User: The target is an AlpA family phage regulatory protein from Enterobacterales, possibly just one domain of it, and the binder is a nanobody.

Target: MKAQNHSLSALPTTGMIRPKNLALLLGISESTIWRKVKNGTLPRPIKLSERVSAFDAIEINHWLVECRGETL

Starting nanobody: QVQLVESGGGSVQAGGSLRLSCAASGSVSRIIIMGWFRQAPGKEREGVAALLTIIGETYYADSVKGRFTVSLDNAKNTVYLQMNSLKPEDTALYYCAALLRLNDDEDDLKFKQYWGQGTQVTVSA

Modelled complex:
Amino acid sequence: MKAQNHSLSALPTTGMIRPKNLALLLGISESTIWRKVKNGTLPRPIKLSERVSAFDAIEINHWLVECRGETL
Amino acid sequence: QVQLVESGGGSVQAGGSLRLSCAASGSVSRIIIMGWFRQAPGKEREGVAALLTIIGETYYADSVKGRFTVSLDNAKNTVYLQMNSLKPEDTALYYCAALLRLNDDEDDLKFKQYWGQGTQVTVSA
């Protein structure tokens, strides 16, 4: 039995995604973004400055694969 | 469930331009990202450009920034990739992709990515 071919990649890009944009993309609040970061269910962002953080698109892609669902 | 149909591929000389189109049908209201991937012979598929459909924010691979532009026509549920200043290394099979949010539970988010069949872009020196 061979393993299934896994070609899923959720974001077709590289770069940084600001928390506000990630929240809008996922349809959740920014506070839920930070709650998920704090409890480890979302990757940690990179601090770009003291007041600016952003998510690595590659890490978000991996996370979206972990959230893969199946159609019923 | 969505279907994605790419068009607009072809052959062009280096420095030229092409515009790819990807029409989405089906459960298009569930799409949260549309974008483009490419795969050259013997290489892994790589992300090229993406557009977050709700807010219109765009993201690009470093290798295409300033040359490629992704855009969306919401009325037609069609995403475009305008490719300018094409180089031989842009030669690849280009795939449209759409990421769908499958459920509304904030605490148990589920997603699925759908793919088109691809359209060939060939850039000669």

What is the site like?

Advisor: It spans helices and loops, with nonpolar side chains such as the target's Leu11, Leu25, Leu26, Trp63 and Leu64 alongside charged ones such as Arg35. Numbering is sequential along each chain, not an antibody scheme. All structures and binding outcomes here come from computation, not experiment. Each candidate is compared with the parent sequence, the best design up to that point.

User: What does I54R+N103D do?

Advisor: The binder's Ile54, in CDR2, grazes the target's Leu24, while Asn103, in CDR3, has no lasting contact. Predicted binding is about the same, so the parent stays. Neither new residue engages the target steadily, which may explain it, though the binder's Leu109 gains contact with the target's Lys36.

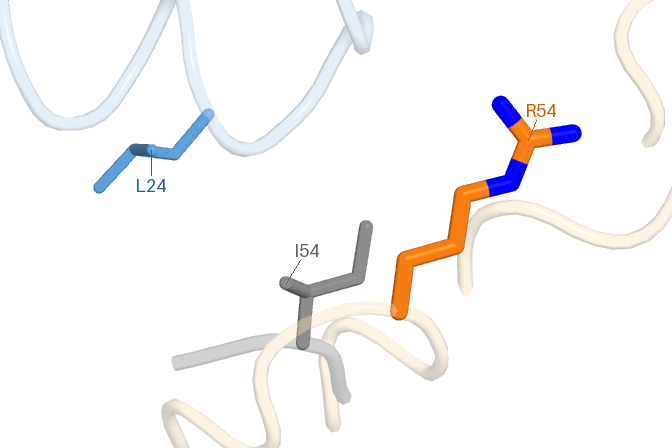
I54R near the target's Leu24, with the old side chain gray, the new one orange and target residues blue. Dashes in these pictures mark polar contacts in a single prediction; the text goes by what most predictions agree on, which may be fewer bonds.

User: And I33E+I54G+K110P?

Advisor: Besides Ile54, this replaces CDR1's Ile33, which rests on the target's Leu11 and Leu25, and CDR3's Lys110, which meets its Gly69. Predicted binding is weaker, with no reliable pose. A charge between leucines could be costly, as could a proline constraining the loop, but neither is tested alone.

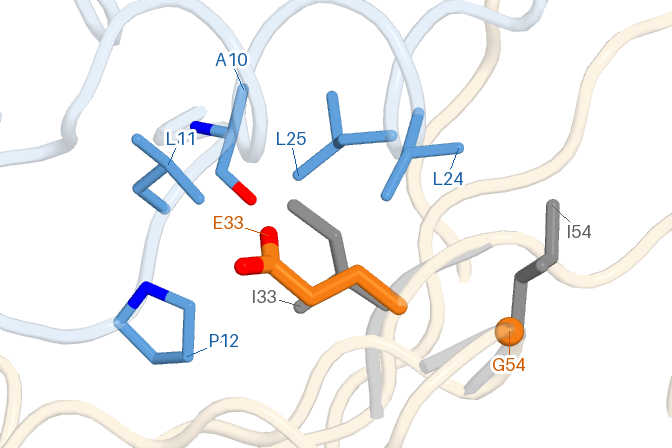
I33E and I54G laid onto the parent's pose, near the target's Leu11, Leu24 and Leu25.

User: What about G35F?

Advisor: Gly35, in the binder's CDR1, makes no steady target contact. The mutation weakens predicted binding and leaves the pose uncertain. There may be no room for a ring here.

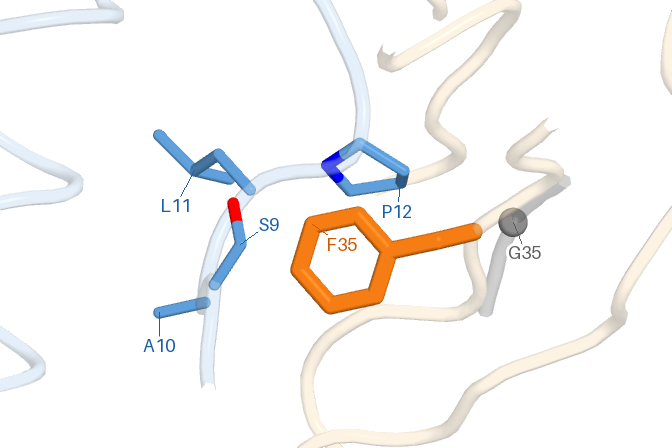
G35F laid onto the parent's pose, beside target residues Ser9 to Pro12.

User: How does Y59N+R101I fare?

Advisor: CDR2's Tyr59 lies against the target's Thr13, and CDR3's Arg101 hydrogen-bonds to the target backbone at Leu26 and Gly27. Predicted binding is weaker, and no dependable pose emerges. Asparagine offers less packing surface and isoleucine's side chain cannot hydrogen-bond, so either could contribute.

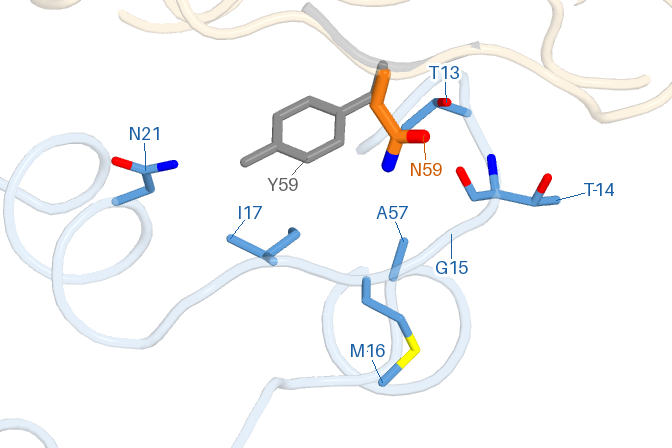
Y59N laid onto the parent's pose, near the target's Thr13, Ile17 and Asn21.

User: And R101K?

Advisor: This replaces the same backbone-bonding arginine. Predicted binding is stronger, and the candidate becomes the parent sequence. Lys101 keeps the hydrogen bond to the target's Leu26 and also packs against it, giving up the Gly27 bond. Its slimmer tip may fit better while still donating a hydrogen bond.

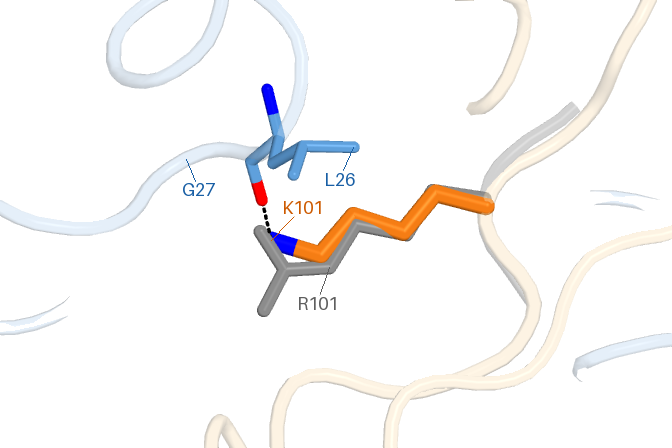
R101K beside the target's Leu26 and Gly27.

User: What happens with L52R?

Advisor: Leu52, in CDR2, sits on the target's Leu25. The candidate has weaker predicted binding and no trustworthy pose. This greasy patch probably tolerates a charge poorly.

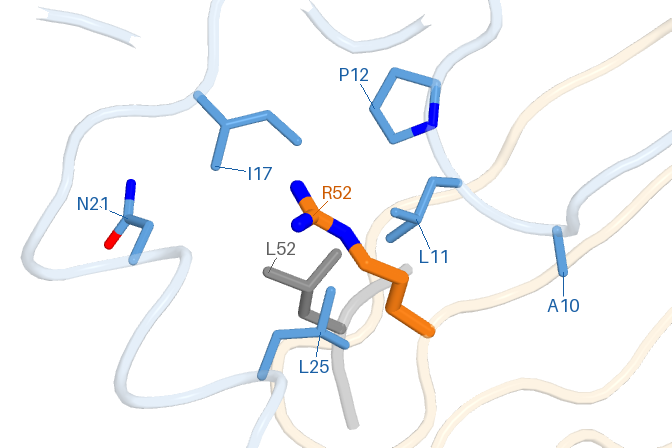
L52R near the target's Leu11, Ile17 and Leu25.

User: And F111W?

Advisor: CDR3's Phe111 nestles against the target's Leu26, Trp63, Leu64 and Cys67, and its backbone hydrogen-bonds to those of Cys67 and Gly69. Predicted binding is much weaker, with the pose unresolved. The larger ring system probably overfills a snug pocket.

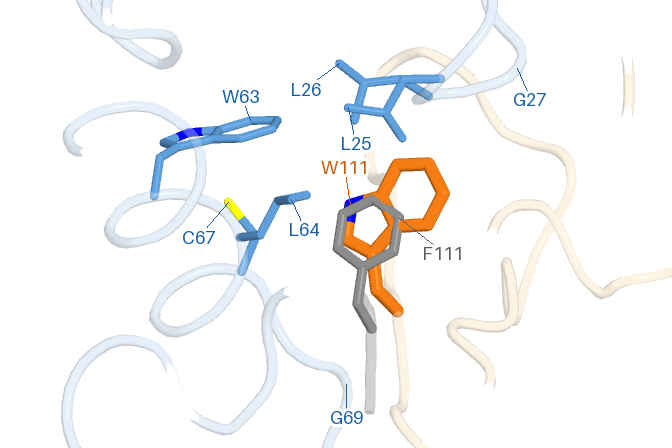
F111W among the target's Leu26, Trp63, Leu64 and Cys67.

User: What does L102F+E106K do?

Advisor: Both are in CDR3. Leu102 covers the target's Gly69, Glu70 and Thr71, while Glu106 touches its Ile28 and hydrogen-bonds to Thr32 and, through its own backbone, Lys36. Predicted binding becomes far weaker, without a credible pose. Lysine might be repelled by the target's Arg35 and Lys36, but the phenylalanine could also be responsible.

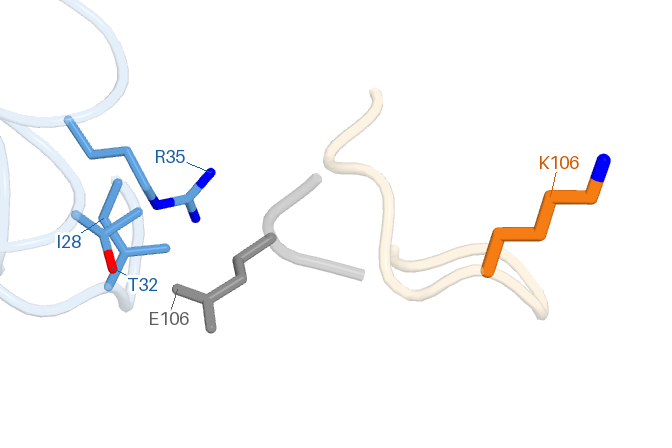
E106K laid onto the parent's pose, near the target's Ile28, Thr32 and Arg35.

User: How about Y59I+K101Y?

Advisor: In this parent, Tyr59 contacts the target's Pro12 and Ile17, and Lys101 bonds to and packs against its Leu26. The pair makes predicted binding much weaker, and the binder cannot be placed with confidence. Losing lysine's fit is one plausible cause, and isoleucine's shorter reach another.

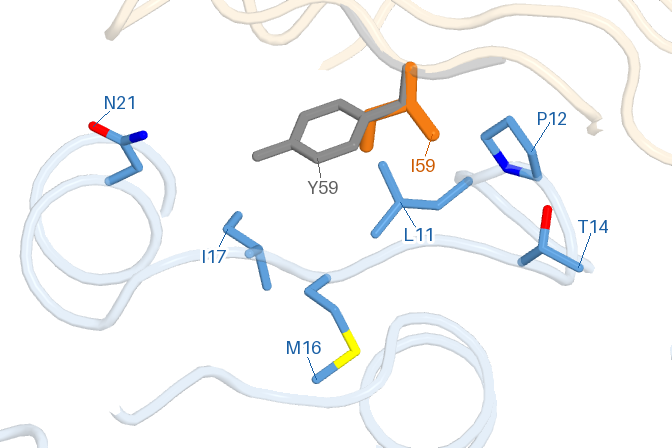
Y59I laid onto the parent's pose, near the target's Pro12 and Ile17.

User: And I54K+D108N?

Advisor: Ile54 only brushes the target's Leu24, and CDR3's Asp108 has no persistent contact. Predicted binding is stronger, so both mutations join the parent. Lys54 still just brushes Leu24 and Asn108 makes no steady contact, so the contacts do not explain the gain.

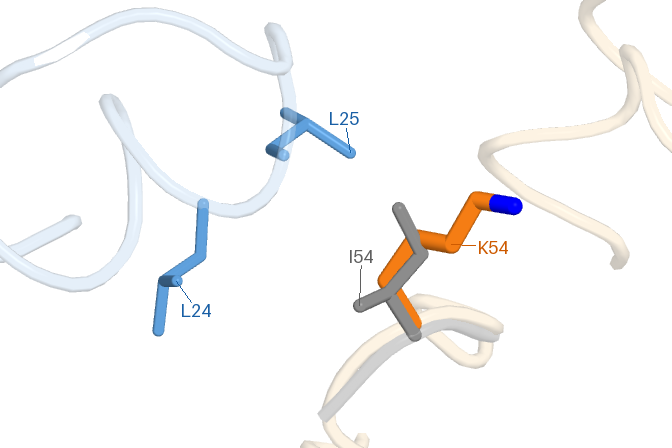
I54K beside the target's Leu24 and Leu25.

User: What about I55S+E57V+Y59M?

Advisor: All three are in CDR2. Ile55 leans on the target's Asn21 and Leu24, Glu57 hydrogen-bonds to Asn21, and Tyr59 now touches Leu11, Pro12 and Ile17. Together they give stronger predicted binding and are carried forward. Ser55 makes only faint contact, Val57 packs against Asn21, and Met59 lies on Pro12, Gly15 and Ile17. Flexible methionine may follow this loop better, though no single mutation can take the credit.

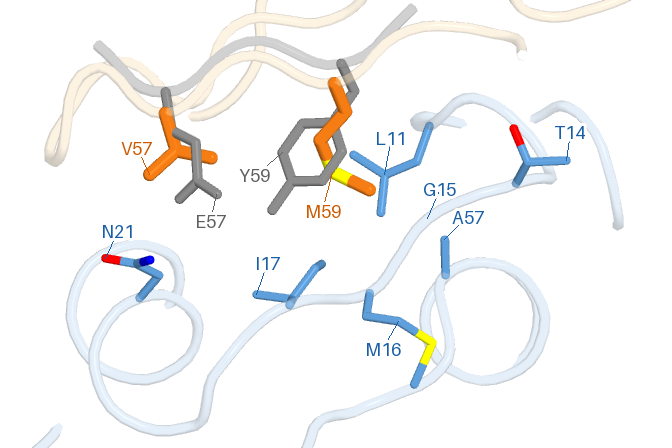
Y59M and E57V near the target's Gly15, Ile17 and Asn21.

User: How does L52I+L99D fare?

Advisor: Leu52 rests on the target's Leu25, and CDR3's Leu99 on its Leu64. Predicted binding is far weaker. Ile52 retains Leu25, while Asp99 trades Leu64 for a salt bridge to the target's Arg68, and contacts shift around the binder's Met59 and Gln113. The bridge may not repay the lost nonpolar packing, although isoleucine's branching could matter too.

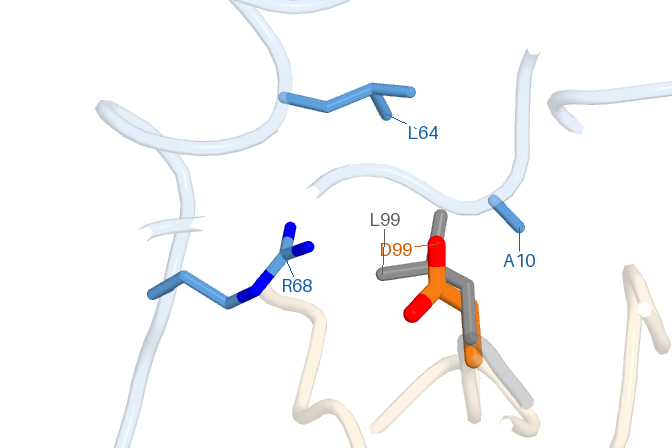
L99D near the target's Ala10, Leu64 and Arg68.

User: And I33V?

Advisor: Ile33 bridges the target's Leu11 and Leu25. With valine, predicted binding is weaker. Val33 only skims the target's Ala10 and Leu25, suggesting that this spot needs isoleucine's extra carbon.

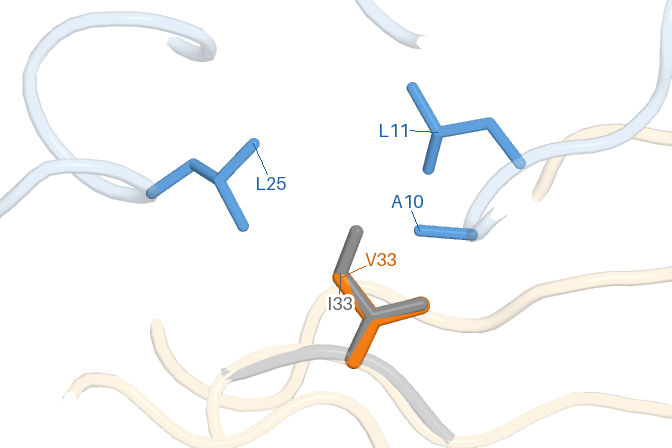
I33V beside the target's Ala10, Leu11 and Leu25.

User: What does Q113G do?

Advisor: CDR3's Gln113 packs against the target's Ser9 and Ala10 and hydrogen-bonds to their backbone. Weaker predicted binding results. Gly113 is left grazing the target's Leu8, so the missing amide and packing are the likely cause.

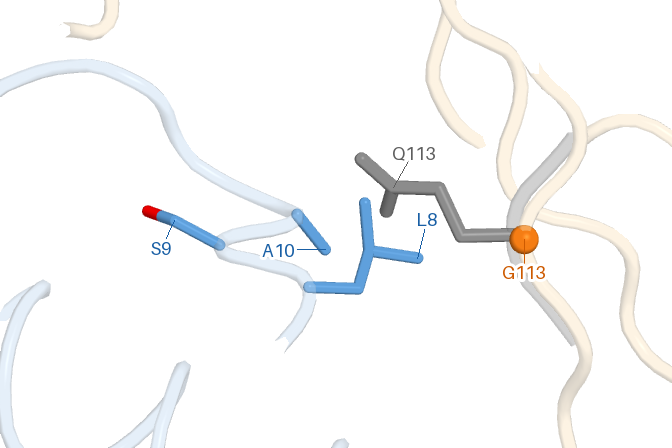
Q113G beside the target's Leu8, Ser9 and Ala10.

User: And L52F?

Advisor: Leu52's partner is still the target's Leu25. Predicted binding is essentially unchanged, and the parent keeps leucine. Phe52 also reaches the target's Leu11 and Ile17, but the binder's Ala50 loses its contact with Pro12, so the effects may cancel.

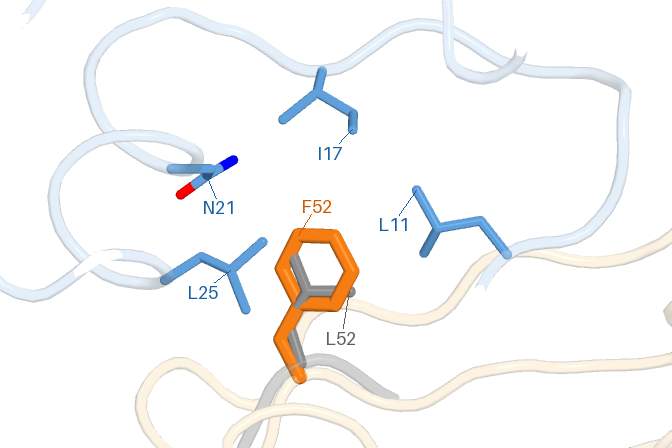
L52F among the target's Leu11, Ile17 and Leu25.

User: How about L102H?

Advisor: Leu102 lies along the target's Gly69 and Glu70. Here predicted binding is much weaker. His102 hardly reaches Gly69, and the binder's Lys112 loses its salt bridge to Glu70. Leucine may hold this target segment in place better than a polar ring does.

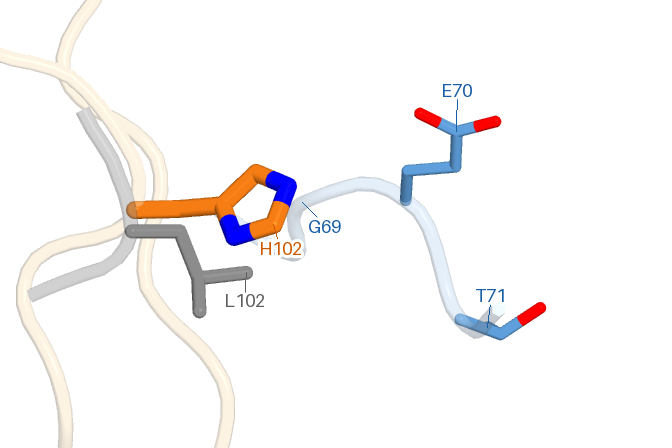
L102H near the target's Gly69, Glu70 and Thr71.

User: What happens with L52Y+M59F+D107Q?

Advisor: Leu52 meets the target's Leu25, Met59 covers its Pro12, Gly15 and Ile17, and CDR3's Asp107 forms a salt bridge with its Arg35. The combination leaves predicted binding far weaker and the pose in doubt. Glutamine cannot form that bridge, and two added rings might crowd CDR2, but their effects cannot be separated.

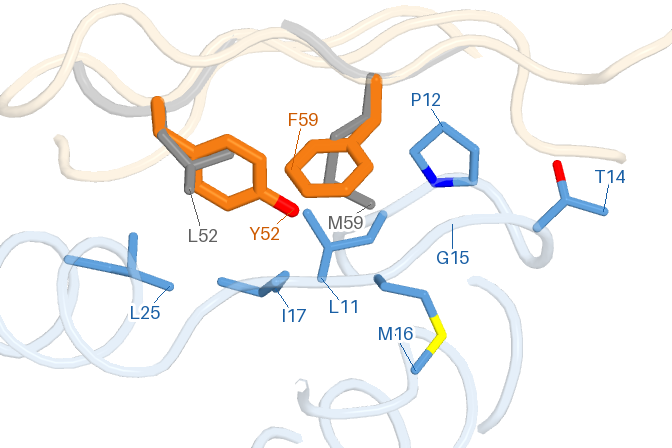
M59F and L52Y laid onto the parent's pose, near the target's Pro12, Ile17 and Leu25.

User: And M59W?

Advisor: Met59 spans the target's Pro12, Gly15 and Ile17. Tryptophan gives much weaker predicted binding. Trp59 contacts Leu11 and Pro12 instead, and the binder's Ala50 and Val57 lose their hold on Pro12 and Asn21, although CDR3 gains contacts. The bulky ring probably displaces CDR2.

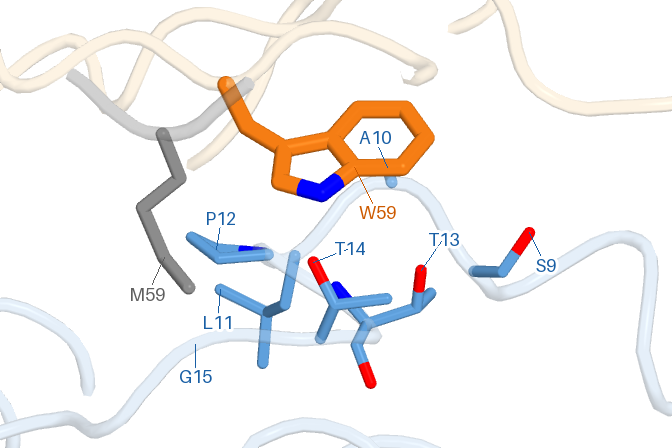
M59W along target residues Ser9 to Gly15.

User: Which design is best overall?

Advisor: The one carrying I54K+I55S+E57V+Y59M+R101K+D108N. Its predicted binding is much stronger than the starting nanobody's, though its modelled interface is only moderately confident.

Final nanobody: QVQLVESGGGSVQAGGSLRLSCAASGSVSRIIIMGWFRQAPGKEREGVAALLTKSGVTMYADSVKGRFTVSLDNAKNTVYLQMNSLKPEDTALYYCAALLKLNDDEDNLKFKQYWGQGTQVTVSA

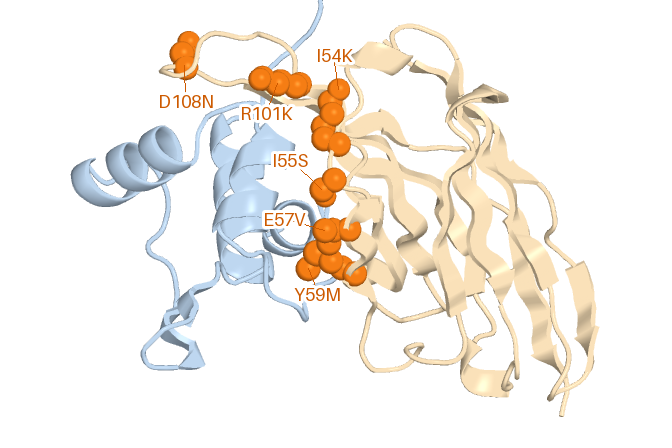
The whole final complex, with the target pale blue, the binder pale orange and side chains that differ from the start as orange spheres.

User: What does this target want from a binder?

Advisor: The predictions favor closely fitted nonpolar side chains: the binder's Phe111 in the pocket by the target's Trp63, Ile33 across Leu11 and Leu25, leucine or phenylalanine at 52 against Leu25, and Leu102 along Gly69 and Glu70. They also favor hydrogen-bond donors facing the target backbone, with Lys101 at Leu26 and Gln113 at Ser9 and Ala10.

Methionine at binder position 59 beats tryptophan, but its advantage over tyrosine is seen only alongside Ser55 and Val57. The case for keeping Leu99, Glu106 and Asp107 likewise rests on combined mutations, as does the unexplained gain with Lys54 and Asn108.

The predictions disfavor oversized rings at binder positions 35, 59 and 111, arginine at 52, histidine at 102, and shorter side chains at 33 or 113. A new salt bridge or a wider contact patch does not by itself mean stronger predicted binding.